The target is an HK97 gp10 family phage protein from Nostocales, possibly a single domain of it: MFSYHIKTSGPIFEKRGIVKQILSGALEETADWAQNRIKNLTPVKTGRLKAGWVISATKSAIRVDNPTLYAPFVEKRVGMVSKTVPDVQEKLIANAQKLIKSKVQ

The starting design is an 83-residue minibinder: EKKSSYSFLKFNFEFANLLIMFLILEVLPDDEIEDLVADNSDIFSDDQLKIIYKFIKLDKSERKKIVKMFLKTNIPKIFYISQ

The binder's first strand pairs with the target strand around Ile62 and Val64, near Trp53. Its first helix lies against target helices bearing Val19, Ile22, Leu23 and Ile100, its second meets the loop around target Lys15, and later segments reach target Val85, Gln89 and Ile93. All structures and binding outcomes here come from computer prediction, not measurement. The starting design serves as the current lead until a mutant improves on it.

The first mutant swaps binder Asn12 to Lys, Met21 to Gln and Leu71 to Ile. Asn12 grazes target Ser60 and Ala61, Met21 rests on target Val19, and Leu71 packs against target Ile93 while its backbone hydrogen-bonds to Gln89. The mutant is expected to be a far weaker binder. No reliable pose emerges, so contacts cannot say which swap matters.

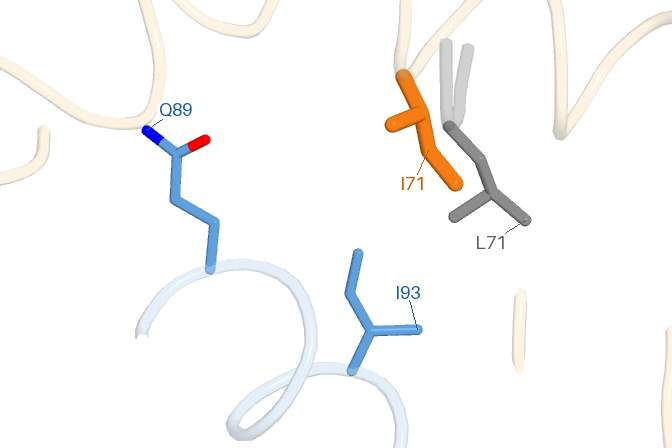
Leu71 to Ile beside target Gln89 and Ile93, with the old side chain gray, the new one orange and target residues blue. These views use one predicted model apiece and draw its polar contacts as dashes; the discussion ignores those that don't recur across predictions.

Next come Phe11 to Ile, Phe13 to Trp and Asn40 to Lys. Phe11 packs on target Ile62, Val85 and Val88, and Phe13 on target Leu27, Val88 and Leu92. Asn40 hydrogen-bonds to the target backbone at Lys15 and Gly17 through Val19. A far weaker binder is expected. Ile11 and Trp13 both meet target Leu27 but miss Val88, and Lys40 finds no steady partner. Lysine probably cannot replace the compact amide that holds that backbone.

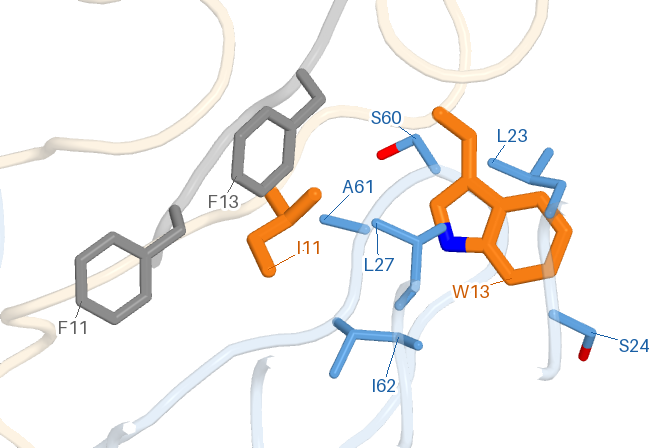
Phe13 to Trp and Phe11 to Ile near target Leu23, Leu27 and Ile62, with the old binder laid onto the new pose.

Phe11 to Met is combined with Ile20 to Ser and Leu36 to Ile. Phe11 covers target Val85 and Val88, Ile20 sits among target Val19, Ile22 and Leu23, and Leu36 touches target Lys15. This mutant is expected to be a weaker binder. Met11 pairs with target Ser60 instead of Ile62, and Ile36 adds target Phe13. Ser20 keeps only target Val19, plausibly being too small and polar for that hydrophobic patch.

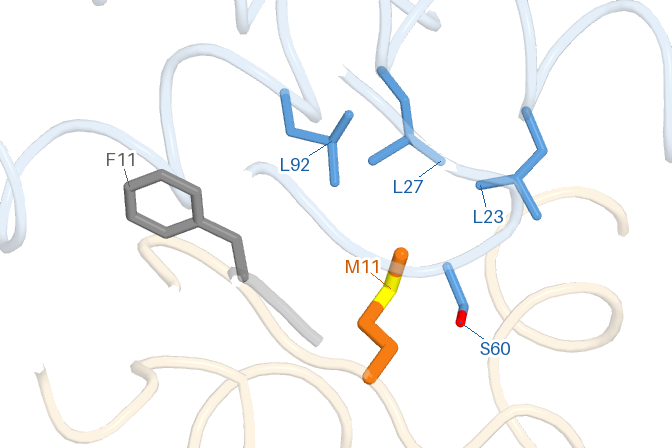
Phe11 to Met near target Ser60 and Leu92, with the old binder overlaid.

Another mutant carries Leu9 to Ile, Leu36 to Ser and Asp39 to Ser. The old residues touch target Val64 and Val81, Lys15, and Arg16, respectively. It is expected to be a weaker binder than the current lead. Ile9 keeps its contacts and adds target Val85, whereas both serines barely reach the target. Lost contact with the basic loop is the likelier cost.

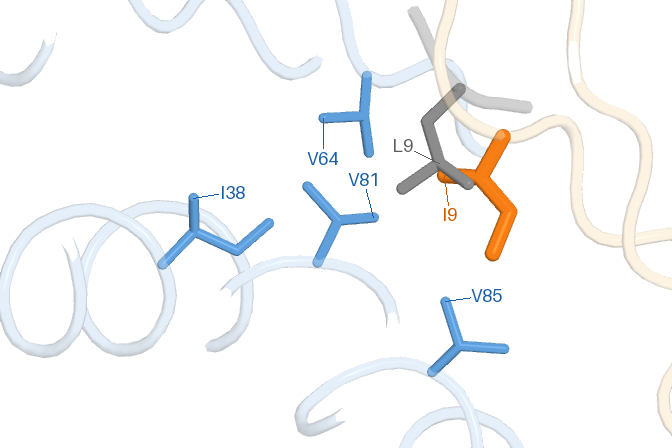
Leu9 to Ile among target Val64, Val81 and Val85.

Ala16 to Asp, Val27 to Ala and Ile43 to Tyr alter a slight contact with target Leu23, packing on target Gln105, and packing on target Val19 and Lys20. Expected binding is about unchanged. The pose shifts, Asp16 and Ala27 contribute little, and Tyr43 meets target Lys20, Leu23 and Lys59. These peripheral positions seem to allow some latitude.

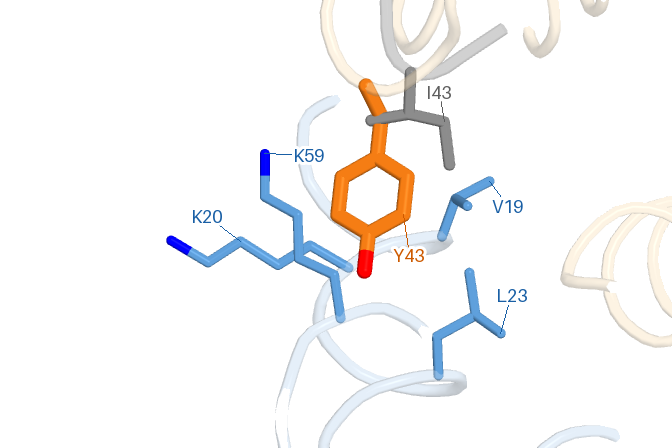
Ile43 to Tyr near target Val19, Lys20, Leu23 and Lys59.

The next swaps are Phe8 to Ile, Glu32 to Ser and Asp39 to Gln. Phe8 fills a pocket of target Trp53, Pro72, Glu75 and Val81, Glu32 has no steady partner, and Asp39 lies against target Arg16. The result is expected to be a weaker binder. Ile8 retains only backbone pairing with target Val64, and neither Ser32 nor Gln39 holds a contact. Vacating the pocket and removing an acid beside arginine may both contribute.

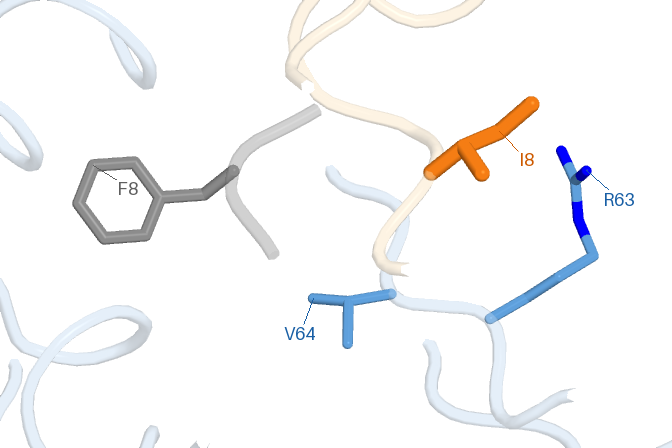
Phe8 to Ile near target Arg63 and Val64, with the old binder overlaid.

Tyr6 to Ser, Phe11 to Ile and Asn74 to Ala replace residues touching target Leu69 and Pro72, the Ile62 patch, and Gln89, respectively. The mutant is expected to be neither a stronger nor a weaker binder. Ser6 hydrogen-bonds to target Asp65, Ala74 loses contact, and Ile11 pairs with target Ser60 as the strand slides. Phe8 leaves target Trp53, but the new backbone pairing may compensate.

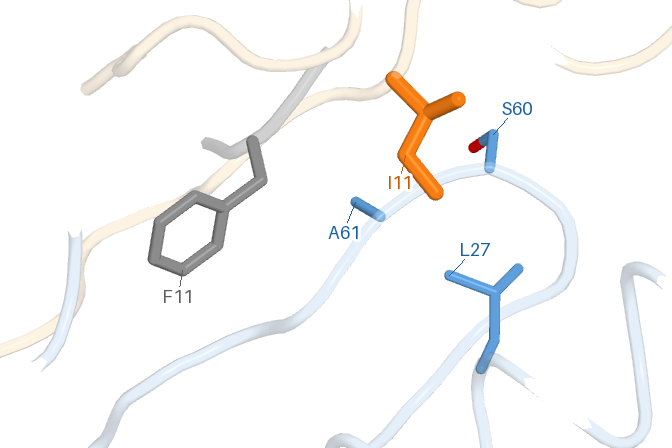
Phe11 to Ile near target Leu27, Ser60 and Ala61, with the old binder overlaid.

Phe13 to Trp and Asn40 to Lys return, now with Leu71 to Ser. The originals touch target Leu27, Val88 and Leu92, the backbone around Gly17, and Gln89 and Ile93, respectively. Here a weaker binder is expected. Trp13 moves toward target Lys59, Lys40 touches target Val19 without hydrogen bonds, and Ser71 gives up target Ile93. Either of those last losses could be responsible.

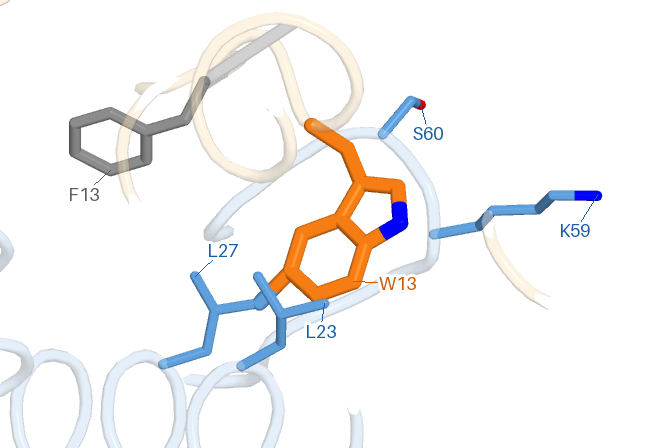
Phe13 to Trp near target Leu27, Lys59 and Ser60, with the old binder overlaid.

Phe13 to Trp is then joined by Leu9 to Ala and Leu19 to Val. Phe13 sits by target Leu27 and Leu92, Leu9 on target Val64 and Val81, and Leu19 on target Ile93. This mutant is expected to bind about as well as the current lead. Trp13 spreads over target Lys59 through Ile62, while Ala9 loses target Val81 and Val19 only grazes target Ile93. Tryptophan can evidently fit, which casts more suspicion on Lys40 earlier.

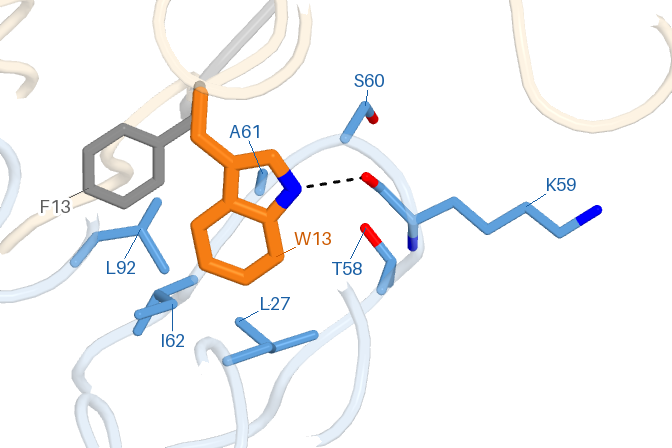
Phe13 to Trp among target Leu27, Lys59, Ile62 and Leu92.

Asn12 to Met, Phe13 to Thr and Tyr80 to His come together. Only Phe13, against target Leu27, Val88 and Leu92, has substantial contacts. Little change in binding is expected. Met12 and His80 add almost nothing, but Thr13 hydrogen-bonds to the target backbone from Lys59 through Ala61, perhaps offsetting the missing ring.

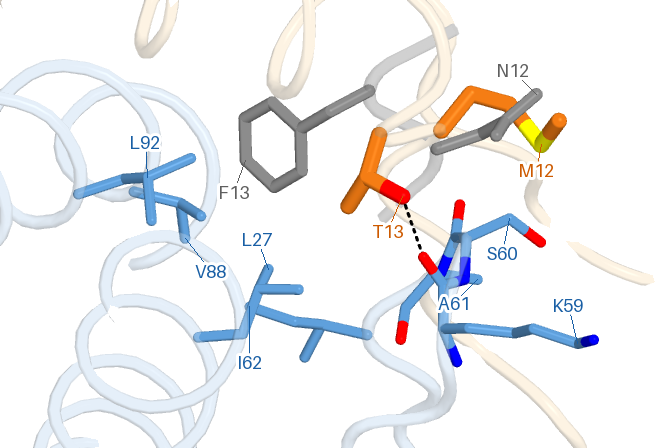
Phe13 to Thr and Asn12 to Met near target Leu27, Lys59, Ser60 and Ala61.

The following mutant has Ser7 to Asp, Phe13 to Ser and Ile81 to Glu. Ser7 hydrogen-bonds to target Arg63 and Asp65, Phe13 occupies the target Leu27 patch, and Ile81 brushes target Arg63. Again, expected binding stays about level. Ser13 and Glu81 have no steady contacts, and Phe8 leaves target Trp53. A salt bridge from Asp7 to target Arg63 and shifted strand pairing may make up the difference.

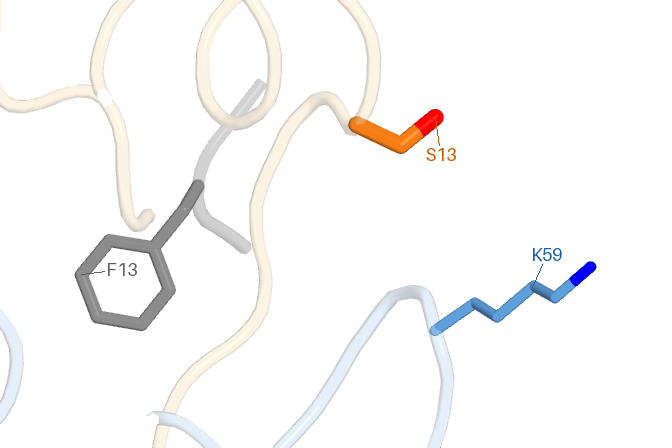
Phe13 to Ser near target Lys59, with the old binder overlaid.

Phe13 to Leu, Leu19 to Pro and Asn40 to Thr change the residues facing target Leu27, Ile93 and the Gly17 backbone. Together they are expected to give a weaker binder. Leu13 and Pro19 barely reach the target, and Thr40 touches target Val19 without hydrogen bonding. Since position 13 accepts varied residues, the likelier causes are losing the amide or putting proline within a helix.

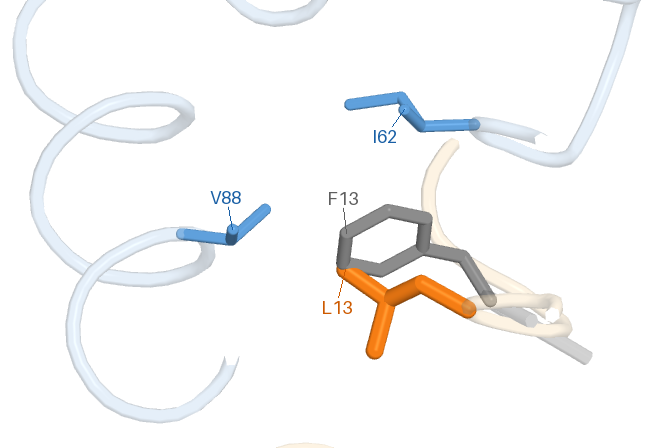
Phe13 to Leu near target Ile62 and Val88, with the old binder overlaid.

Next are Leu23 to Ala, Ile24 to Val and Leu71 to Met. Binder Leu23 packs on target Ile100, Ile24 on target Val19, Ile22, Ile100 and Val104, and Leu71 on target Ile93. The expectation is a much weaker binder, with no dependable pose. Shrinking neighboring side chains may hollow out the helix interface, though Met71 cannot be excluded.

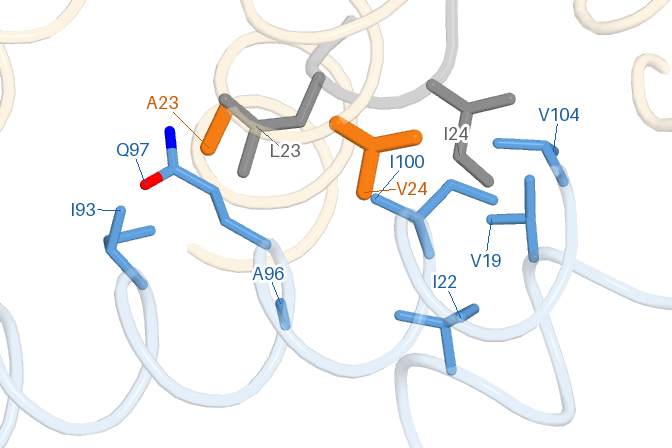
Ile24 to Val and Leu23 to Ala near target Val19, Ile22, Ile100 and Val104.

Leu9 to Pro, Phe13 to Tyr and Tyr80 to Phe affect pairing with target Val64, packing around target Leu27, and a glancing contact with target Glu75 and Ser82. The mutant is expected to be a comparable binder. The pose shifts, Tyr13 meets target Leu23 and Lys59, and Pro9 and Phe80 lack steady partners. Proline has no backbone NH for strand pairing, and the contacts do not explain this tolerance.

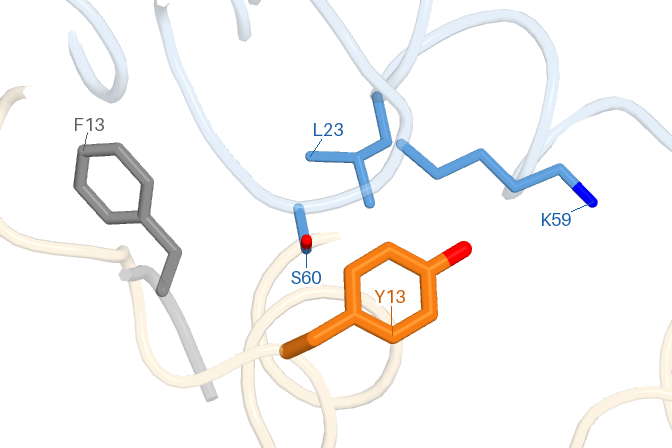
Phe13 to Tyr near target Leu23 and Lys59, with the old binder overlaid.

Ala16 to Arg, Ile24 to Ala and Val27 to Lys all fall in the first helix. Ala16 grazes target Leu23, Ile24 lies between target Ile22 and Ile100, and Val27 touches target Gln105. A far weaker binder is expected, and no trustworthy pose forms. Shrinking Ile24 is again suspect, but new positive charges facing a lysine-rich target could also hurt.

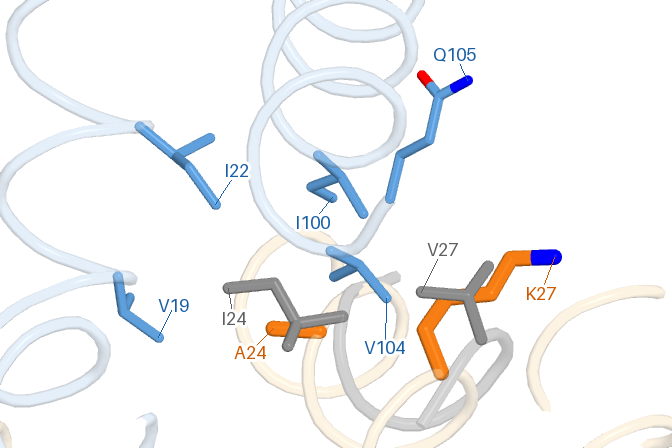
Ile24 to Ala and Val27 to Lys near target Ile22, Ile100, Val104 and Gln105.

Another mutant combines Ser7 to Tyr, Phe11 to Ile and Ile43 to Glu. Ser7 bonds to target Arg63 and Asp65, Phe11 packs on target Ile62, Val85 and Val88, and Ile43 on target Val19 and Lys20. It is expected to be a stronger binder and becomes the current lead, with all three swaps retained. Tyr7 takes over the target's Trp53 pocket and pairs with the Asn66 backbone. Ile11 holds target Val85 and Val88, and Glu43 rests against target Lys20, a suitable charge match. Tyr7 is a plausible driver, as Ile11 brought no gain in other combinations, but no mutant isolates it.

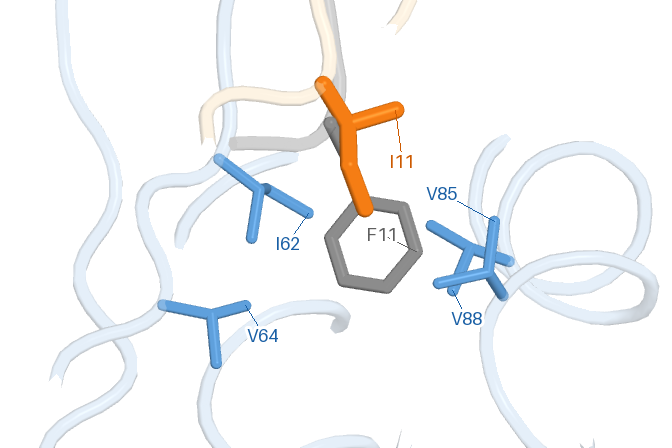
Phe11 to Ile among target Ile62, Val64, Val85 and Val88.

Onto this go Phe8 to Lys, Ala16 to Pro and Phe44 to Tyr. Phe8 now lies on target Arg63 and Asp65, Ala16 on target Leu23, and Phe44 on target Val19. This mutant is expected to be a stronger binder still and becomes the current lead. Lys8 and Tyr44 barely touch the target, while Pro16 packs on target Leu23 and Ser60. Phe8 is probably dispensable once Tyr7 fills the pocket, and proline may suit the beginning of the helix. The contacts explain the gain only partly.

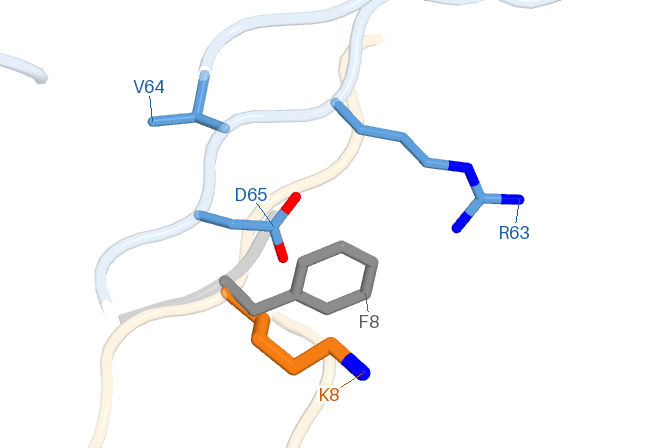
Phe8 to Lys near target Arg63, Val64 and Asp65.

That mutant is the best overall. Carrying Tyr7, Lys8, Ile11, Pro16, Glu43 and Tyr44, it has a confidently modelled interface and is expected to be a far stronger binder than the start: EKKSSYYKLKINFEFPNLLIMFLILEVLPDDEIEDLVADNSDEYSDDQLKIIYKFIKLDKSERKKIVKMFLKTNIPKIFYISQ

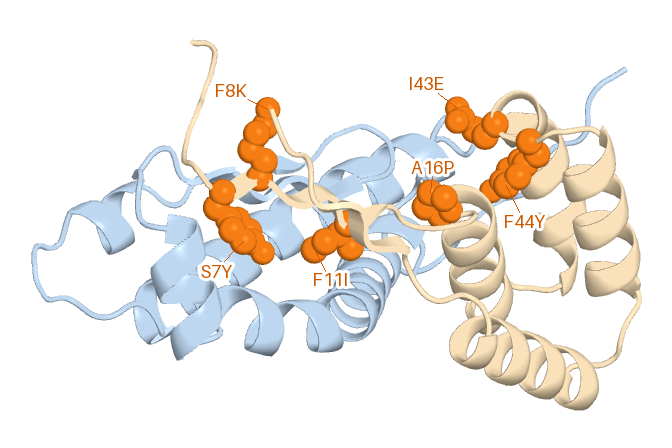
The final complex, with the target pale blue, the binder pale orange and side chains that differ from the start as orange spheres.

For this target, the predictions favor a binder strand paired along target Ser60 to Asn66, with an aromatic residue at binder position 7 in the Trp53 pocket and a hydrophobic one at 11 against target Val85 and Val88. They favor substantial aliphatic side chains at binder positions 20, 23 and 24, covering target Val19, Ile22, Ile93 and Ile100. Binder Asn40 should keep its backbone hydrogen bonds, with Leu36 and acidic residues at 32, 39 and 43 facing target Lys15, Arg16 and Lys20. Binder positions 9 and 13 are more forgiving. Avoid shrinking Ile20 or Ile24, or replacing Leu36, Asp39, Asn40 or Leu71: every mutant that does so is expected to be a weaker binder, although each carries other swaps too.